# Reshaping a minibinder against an Ap4A hydrolase

A small alanine sat in a loop of the target, with a phenylalanine, an isoleucine and a tyrosine of the starting binder gathered around it. The target was a diadenosine tetraphosphate (Ap4A) hydrolase from Betaproteobacteria, and the 83-residue minibinder faced it with helices 1 and 3. Every structure and binding outcome described here was predicted by computer, not measured.

Target sequence: MNIRVCPLCEADGGLLVFRNEELRIIQASEAGFPAFYRVVWNRHVAEFSELSPAEREVCMNAVVVVEQVLHAELQPTKINLAALGNMVAHLHWHVIARFDWDSHFPAPVWAAPQRPAEADRLAALAARCLQVNRRIAQTMAL

Starting binder: SEEDVRQLKQMLRQFIKQLESLIKEVKAQGNDEDIRKLVEKGEKLLAEIKDMLAKGETDFAKLLAALANISEVIYEARAIKNR

Here is the predicted structure of the unmutated complex.
């Protein structure tokens, strides 16, 4: 009997920014997109509709917190929100700050790149994400 | 700050794992000159960053430069993987 391994059940899924009993917020390890976050529901469910209405509200409030902190700290061109799950079915929402200079803009981060990555800009963005992470954690703890 | 340095080191450790995996994949594709140059560059950079972490580096600017360098090599490796 094969037991399917879920990477989001087995590990945090990235750099842990915040955790409570229901969910966690992680920063993804995506070269090229330092401001790439995921709101991960702790319990393994596949589809958003499997959450109760109250649980959906808790989940979306966390998504909004990440979006608002990204806006305030980074002044991105746009925020992208997505819940896909084709590779990892465990429910998670991507929250990604997009810039018109990033390697994929205006296409989704999963599409083909349109220009070279700019390493110095990306390093500077990663440094600013340290403050994003602190502010997300502080806001979620209120 | 001390927490900022800790988080930056965690980002580096995650990128080390990514690059190590990519180097294995690129090696499996063949042994042409582009692959050999990427592997040599990547393995040298991995050794330098691992040594930096083992020595307990706390210089924020050095850690950021390492992050930029490994990010660039990860992109180069992905480009070779997907050719």
């Amino acid at each position: 009997m094969n037991i399917r391994v879920c990477p989001l059940c087995e590990a945090d899924g990235g750099l842990l920014v915040f955790r409570n009993e229901e969910l966690r917020i992680i920063q993804a390890s995506e070269a090229g997109f330092p401001a790439f976050y995921r709101v991960v529901w702790n319990r393994h469910v596949a589809e958003f509709s499997e959450l109760s209405p109250a649980e959906r509200e808790v989940c979306m409030n966390a998504v909004v917190v990440v979006e608002q902190v990204l806006h305030a700290e980074l002044q991105p061109t746009k925020i992208n929100l997505a819940a896909l799950g084709n590779m990892v079915a465990h429910l998670h929402w991507h929250v990604i700050a997009r810039f018109d200079w990033d390697s994929h803009f205006p296409a989704p981060v999963w599409a083909a790149p349109q220009r070279p990555a700019e390493a110095d800009r990306l390093a500077a963005l990663a440094a600013r994400c340290l403050q994003v992470n602190r502010r997300i954690a502080q806001t979620m703890a209120l | 700050s001390e927490e900022d340095v800790r988080q930056l080191k965690q980002m580096l450790r995650q990128f080390i794992k990514q690059l190590e995996s990519l180097i294995k994949e690129v090696k499996a594709q063949g042994n042409d000159e582009d692959i050999r140059k990427l592997v040599e560059k990547g393995e040298k950079l991995l050794a330098e960053i691992k040594d930096m972490l083992a020595k307990g580096e706390t210089d924020f600017a050095k850690l950021l430069a390492a992050l930029a360098n490994i990010s660039e090599v990860i992109y180069e490796a992905r480009a070779i993987k997907n050719r």

Each step changed the best binder so far, called the reference, and was compared with it.

## 1. Positions 65 and 75

Helix 3 received two replacements, A to R at position 65 and Y to Q at position 75. The alanine had no steady partner, while the tyrosine lay against the target's A31, G32 and A117.

The pair scored far above the starting design and became the reference. R65 formed a salt bridge with target D120. Q75 still touched target A31 and hydrogen-bonded to its backbone and to S103. Either replacement may have helped by satisfying polar groups on an alanine-rich surface.

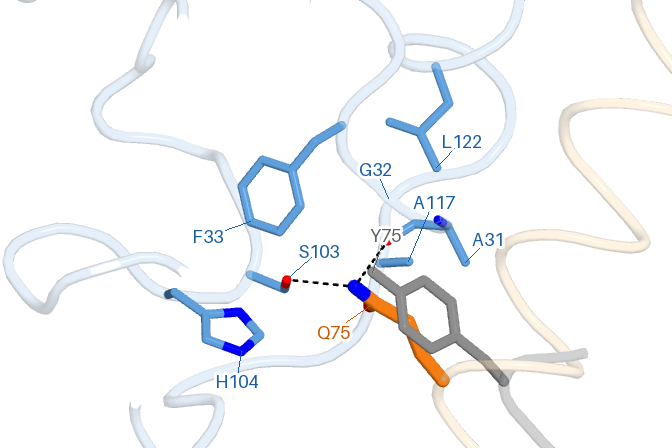
Y to Q at position 75, with the old side chain gray, the new one orange, and target residues including A31, S103 and A117 blue. Throughout, dashed lines are the polar contacts of just the one model drawn; the text counts only contacts that most of the models share.

## 2. Positions 68 and 71

Next came A to I at position 68 and S to N at position 71, both in helix 3. The alanine rested on target A119 and A123, the serine on target A31.

This was predicted to be very harmful, and the binder could not be placed with confidence. A branched isoleucine may have been too bulky between the helices, though the asparagine could also have contributed.

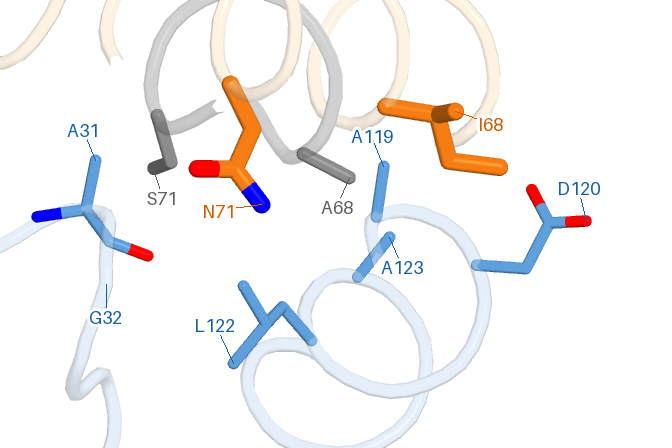
A to I at position 68 and S to N at position 71, near target A31, A119 and A123.

## 3. Positions 7 and 71

This step paired Q to Y at position 7 with S to H at position 71. The glutamine, in helix 1, touched target L15 and L130 and hydrogen-bonded to N133; the serine touched target A31.

The variant scored far below the reference. Y7 traded the bond to target N133 for one to Q27, while H71 reached target P34, L122 and the G32 backbone. The new contacts may not have repaid the lost bond or the cost of fitting two rings.

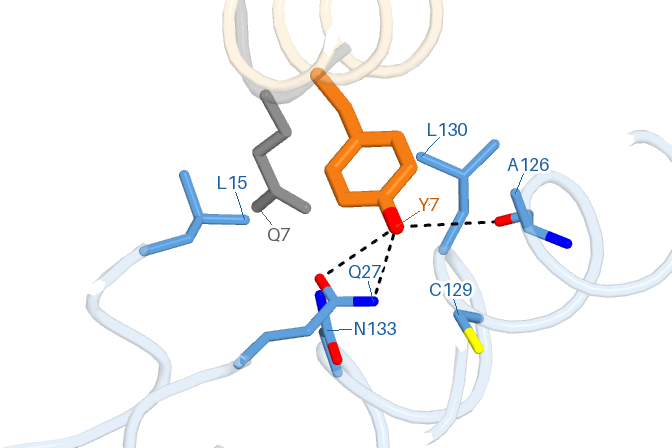
Q to Y at position 7, with target L15, Q27, L130 and N133.

## 4. Positions 8 and 18

Helix 1 took L to Y at position 8 and Q to T at position 18. The leucine leaned on target L130, and the glutamine hydrogen-bonded to the backbone of target S29.

Together they were expected to reduce affinity sharply. Y8 kept its partner, but T18 had none, probably being too short to reach the loop. The binder's Q7 also lost hold of target L130 and N133, so either end of the helix could have been responsible.

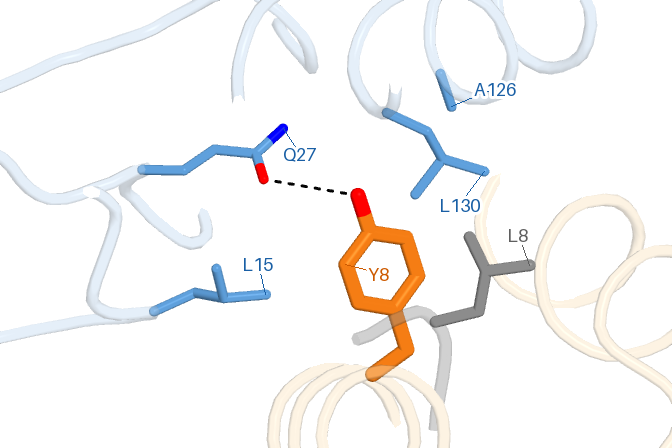
L to Y at position 8, beside target L15, Q27, A126 and L130.

## 5. Positions 15 and 18

The replacements were F to L at position 15 and Q to E at position 18. The phenylalanine stretched from helix 1 across target S29, E30 and A31, beside the glutamine's bond to the S29 backbone.

The result scored below the reference. The new leucine missed target E30, and E18 only grazed target S29. Thinner coverage of the loop was a plausible cause, as was glutamate's inability, when charged, to donate a hydrogen bond.

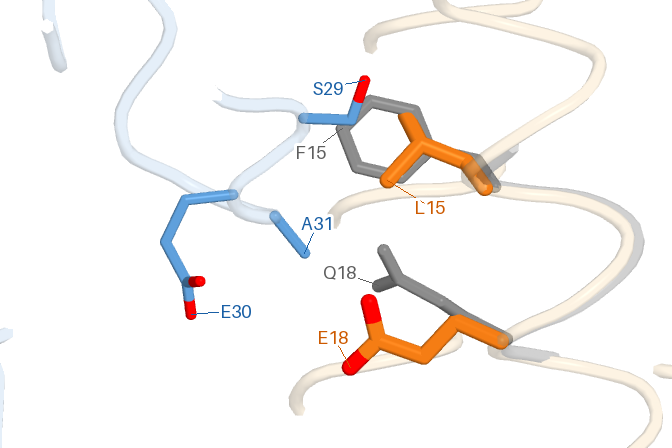
F to L at position 15 and Q to E at position 18, against target S29, E30 and A31.

## 6. Position 68

A single replacement, A to F at position 68, changed the residue facing target A119 and A123.

It was predicted to be highly harmful, and no reliable binding arrangement emerged. The likely reading was that the helices approached closely here, leaving room for a methyl group but not a ring.

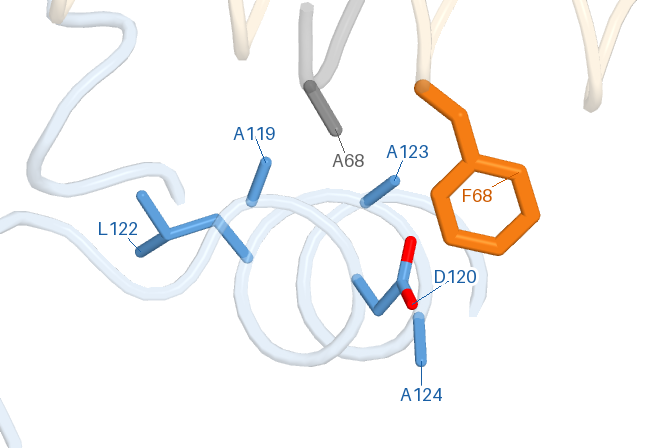
A to F at position 68, among target A119, D120, L122 and A123.

## 7. Positions 10 and 15

In helix 1, Q to M at position 10 accompanied F to H at position 15. The glutamine touched target L15, and the phenylalanine covered target S29 through A31.

This design fell far below the reference. M10 retained its neighbour, while H15 gained a hydrogen bond to target S29 but lost E30. A smaller, polar ring may have covered the loop poorly, although the methionine's share was unknown.

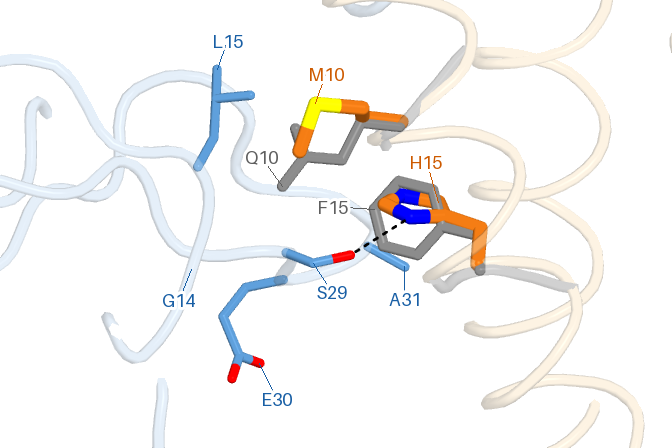
Q to M at position 10 and F to H at position 15, with target L15, S29, E30 and A31.

## 8. Positions 14 and 64

Each contacting helix changed, with Q to E at position 14 and L to I at position 64. The glutamine touched target S29, and the leucine sat on target A126 and A127.

The combination was expected to enhance affinity and became the reference. E14 stayed on target S29, while I64 added target A123. The binder's F60 regained target A127 and L130, and its S71 bonded to the target's G32 backbone. Isoleucine may have seated helix 3 more snugly, but neither replacement was tested alone.

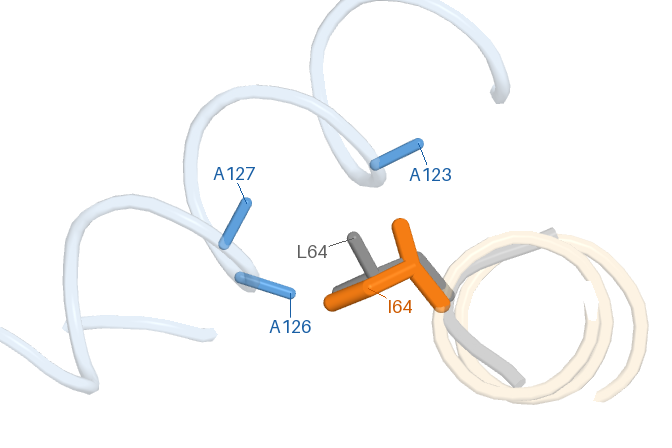
L to I at position 64, facing target A123, A126 and A127.

## 9. Positions 6 and 64

R to H at position 6, in helix 1, came with I to W at position 64. The arginine only brushed target L15, whereas the isoleucine nestled against target A123, A126 and A127.

The variant scored far below the reference and yielded no trustworthy complex. Tryptophan probably overfilled a space that had accepted leucine and isoleucine, though the histidine could not be excluded.

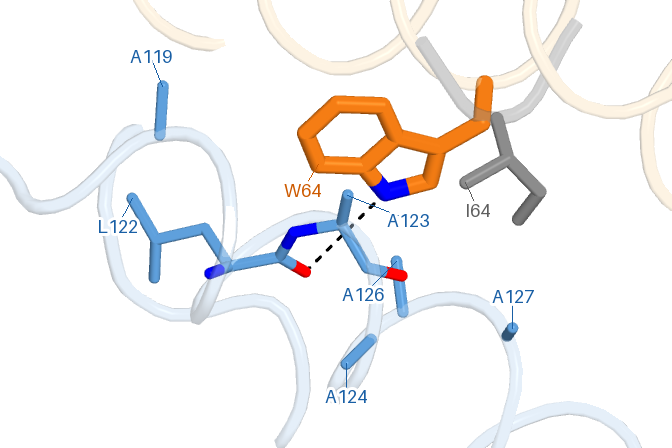
I to W at position 64, with target L122, A123, A126 and A127.

## 10. Position 15

F to R at position 15 was made alone, exchanging the ring that lay over target S29, E30 and A31.

It was expected to reduce affinity greatly. R15 hydrogen-bonded to target S29 and touched A31, but made no salt bridge with E30 and lost that contact altogether. As with leucine and histidine, the loop seemed to prefer phenylalanine's broad, nonpolar face.

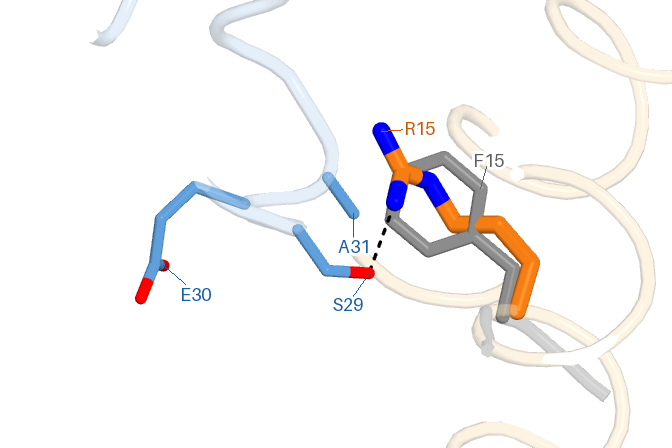
F to R at position 15, over target S29, E30 and A31.

## 11. Positions 14 and 65

This step combined E to F at position 14 with R to A at position 65. The glutamate touched target S29, and the arginine paired with target D120.

The pair was predicted to be very harmful. F14 added contacts with target G14 and L15, but the salt bridge vanished and the binder's A68 slipped off target A119 and L122. That suggested, without proving, that R65 helped anchor helix 3.

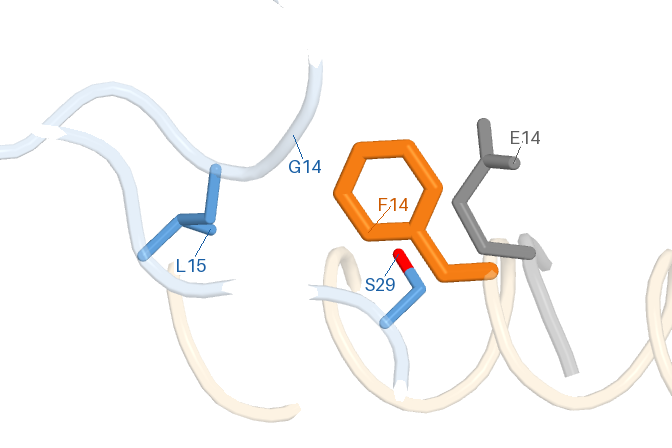
E to F at position 14, near target G14, L15 and S29.

## 12. Position 11

M to Y at position 11 altered a helix 1 residue that rested against target Q27.

The replacement scored below the reference. Y11 left target Q27, touched S29 and hydrogen-bonded to the A28 backbone, while the binder's S71 lost its bond to target G32. Flexible methionine perhaps fitted here more easily than a rigid ring.

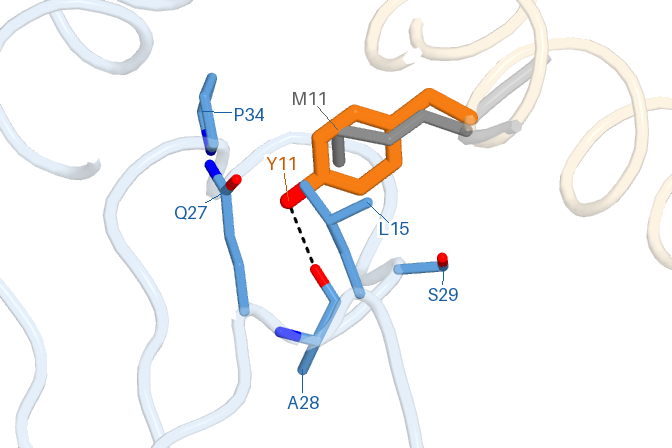
M to Y at position 11, with target Q27, A28 and S29.

## 13. Positions 18 and 68

Q to N at position 18 was joined by A to W at position 68. The glutamine bonded to the target's S29 backbone, and the alanine was tucked against target A119, L122 and A123.

This variant scored far below the reference, with no dependable placement on the target. Crowding by tryptophan would agree with step 6, though the shorter asparagine might have added to the loss.

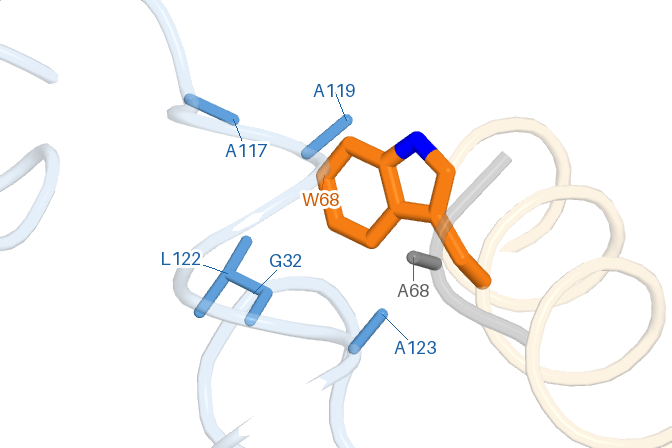
A to W at position 68, beside target A119, L122 and A123.

## 14. Positions 68 and 72

Helix 3 received A to E at position 68 and E to Q at position 72. The alanine met target A119, L122 and A123, while the original glutamate skimmed target A117 and A119.

A large reduction in affinity was expected. Q72 remained marginal, and E68 bonded to the target's D120 backbone but lost L122. Contacts from the binder's M11, I64 and S71 also disappeared, as though the longer, charged residue at 68 had shifted the interface.

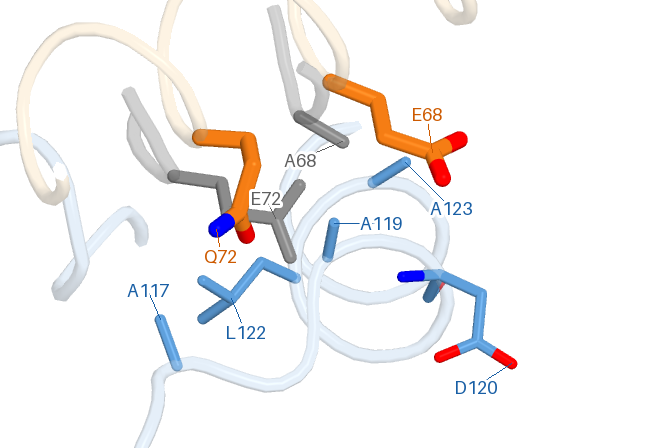
A to E at position 68 and E to Q at position 72, with target A117, A119, D120 and A123.

## 15. Position 72

E to V at position 72 replaced the glutamate that scarcely reached target A117 and A119.

It was predicted to be helpful and was carried into the reference. V72 settled against both alanines, although the binder's S71 lost its bond to target G32. A compact, nonpolar side chain probably suited those methyl groups better than a carboxylate did.

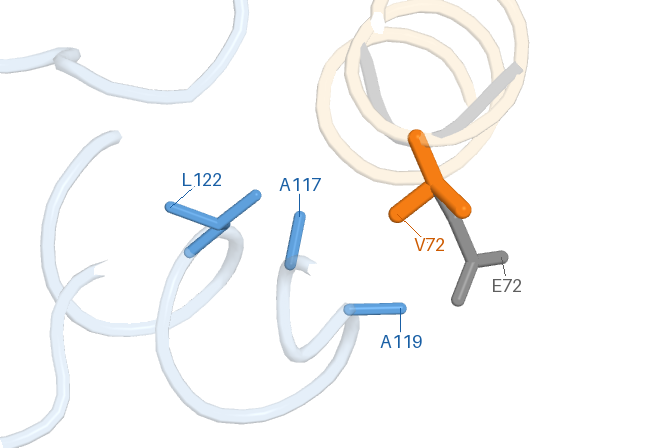
E to V at position 72, next to target A117, A119 and L122.

## 16. Positions 72 and 78

V to E at position 72 was combined with R to I at position 78, farther along helix 3. The valine touched target A117 and A119, and the arginine formed a salt bridge with target E30.

The design scored below the reference. E72 again hardly met the alanines, and I78 found no lasting partner. Step 15 had already favored valine, so the separate cost of losing the salt bridge remained uncertain.

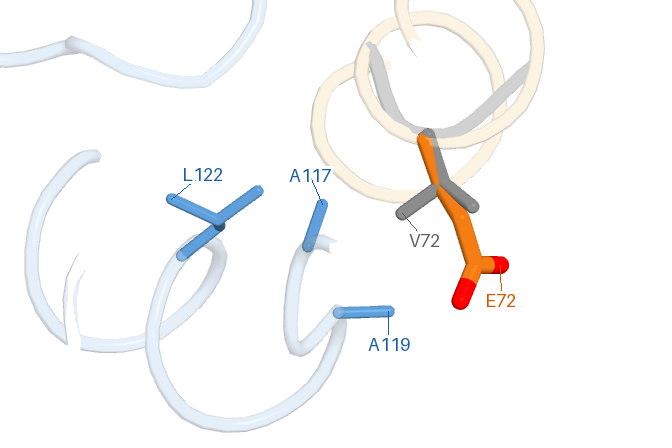
V to E at position 72, next to target A117, A119 and L122.

## 17. Positions 4 and 15

Helix 1 took D to L at position 4 and F to R at position 15. The aspartate touched target L130 and paired with R134; the phenylalanine spanned target S29 through A31.

These were expected to reduce affinity markedly. L4 kept target L130 but lost the salt bridge, and R15 again bonded to target S29 while missing E30. Arginine alone had scored far below its reference in step 10, leaving the leucine's effect unresolved.

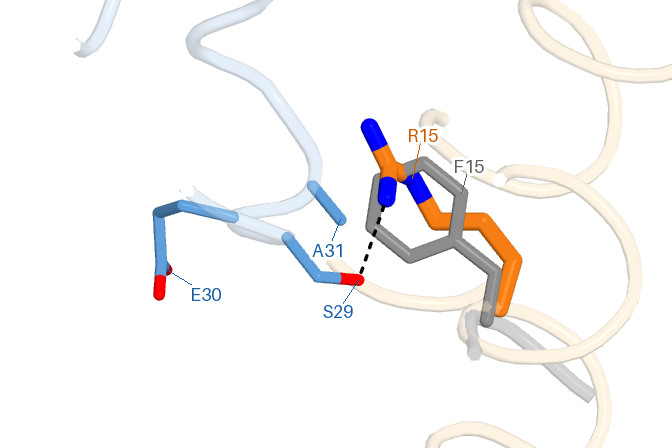
F to R at position 15, alongside target S29, E30 and A31.

## 18. Position 60

F to L at position 60 changed a helix 3 residue lying on target A127 and L130.

The replacement was predicted to be harmless, scoring about level with the reference, which was retained. L60 made no steady contact, so the ring's packing apparently contributed little.

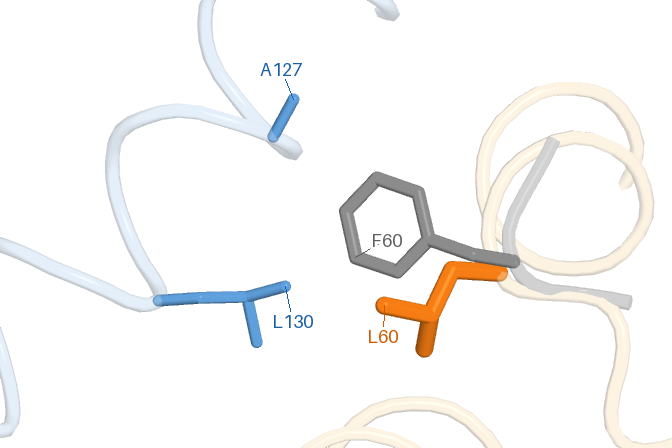
F to L at position 60, near target A127 and L130.

## The resulting design

The best design overall came from step 15 and scored far above the start. It carried E14, I64, R65, V72 and Q75, and its interface was predicted with confidence.

Final binder: SEEDVRQLKQMLREFIKQLESLIKEVKAQGNDEDIRKLVEKGEKLLAEIKDMLAKGETDFAKLIRALANISVVIQEARAIKNR

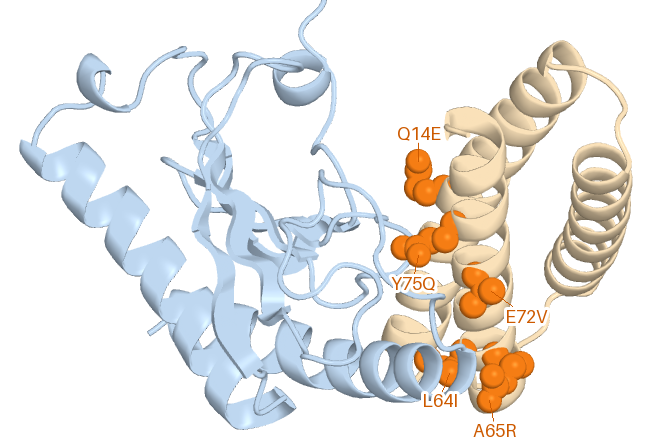
The whole final complex, with the target pale blue, the binder pale orange, and side chains that differ from the start as orange spheres.

## What this target wants from a binder

Along the target's alanine-rich stretch from A117 to A127, the predictions favored compact, nonpolar binder residues: isoleucine at 64, valine at 72 and especially alanine at 68. Over the target loop from S29 to A31, they favored phenylalanine at 15, with flexible methionine at 11. Position 60 accepted phenylalanine or leucine.

The preferred design surrounded this packing with polar partners, although their individual contributions were not isolated. Binder Q7, Q18 and Q75 hydrogen-bonded to target N133, the S29 backbone, and S103 plus the A31 backbone, respectively. Binder D4, R65 and R78 formed salt bridges with target R134, D120 and E30.

The predictions argued against enlarging position 68, putting tryptophan at 64 or tyrosine at 11, and trading the phenylalanine at 15 for a polar side chain, even one that gained a hydrogen bond.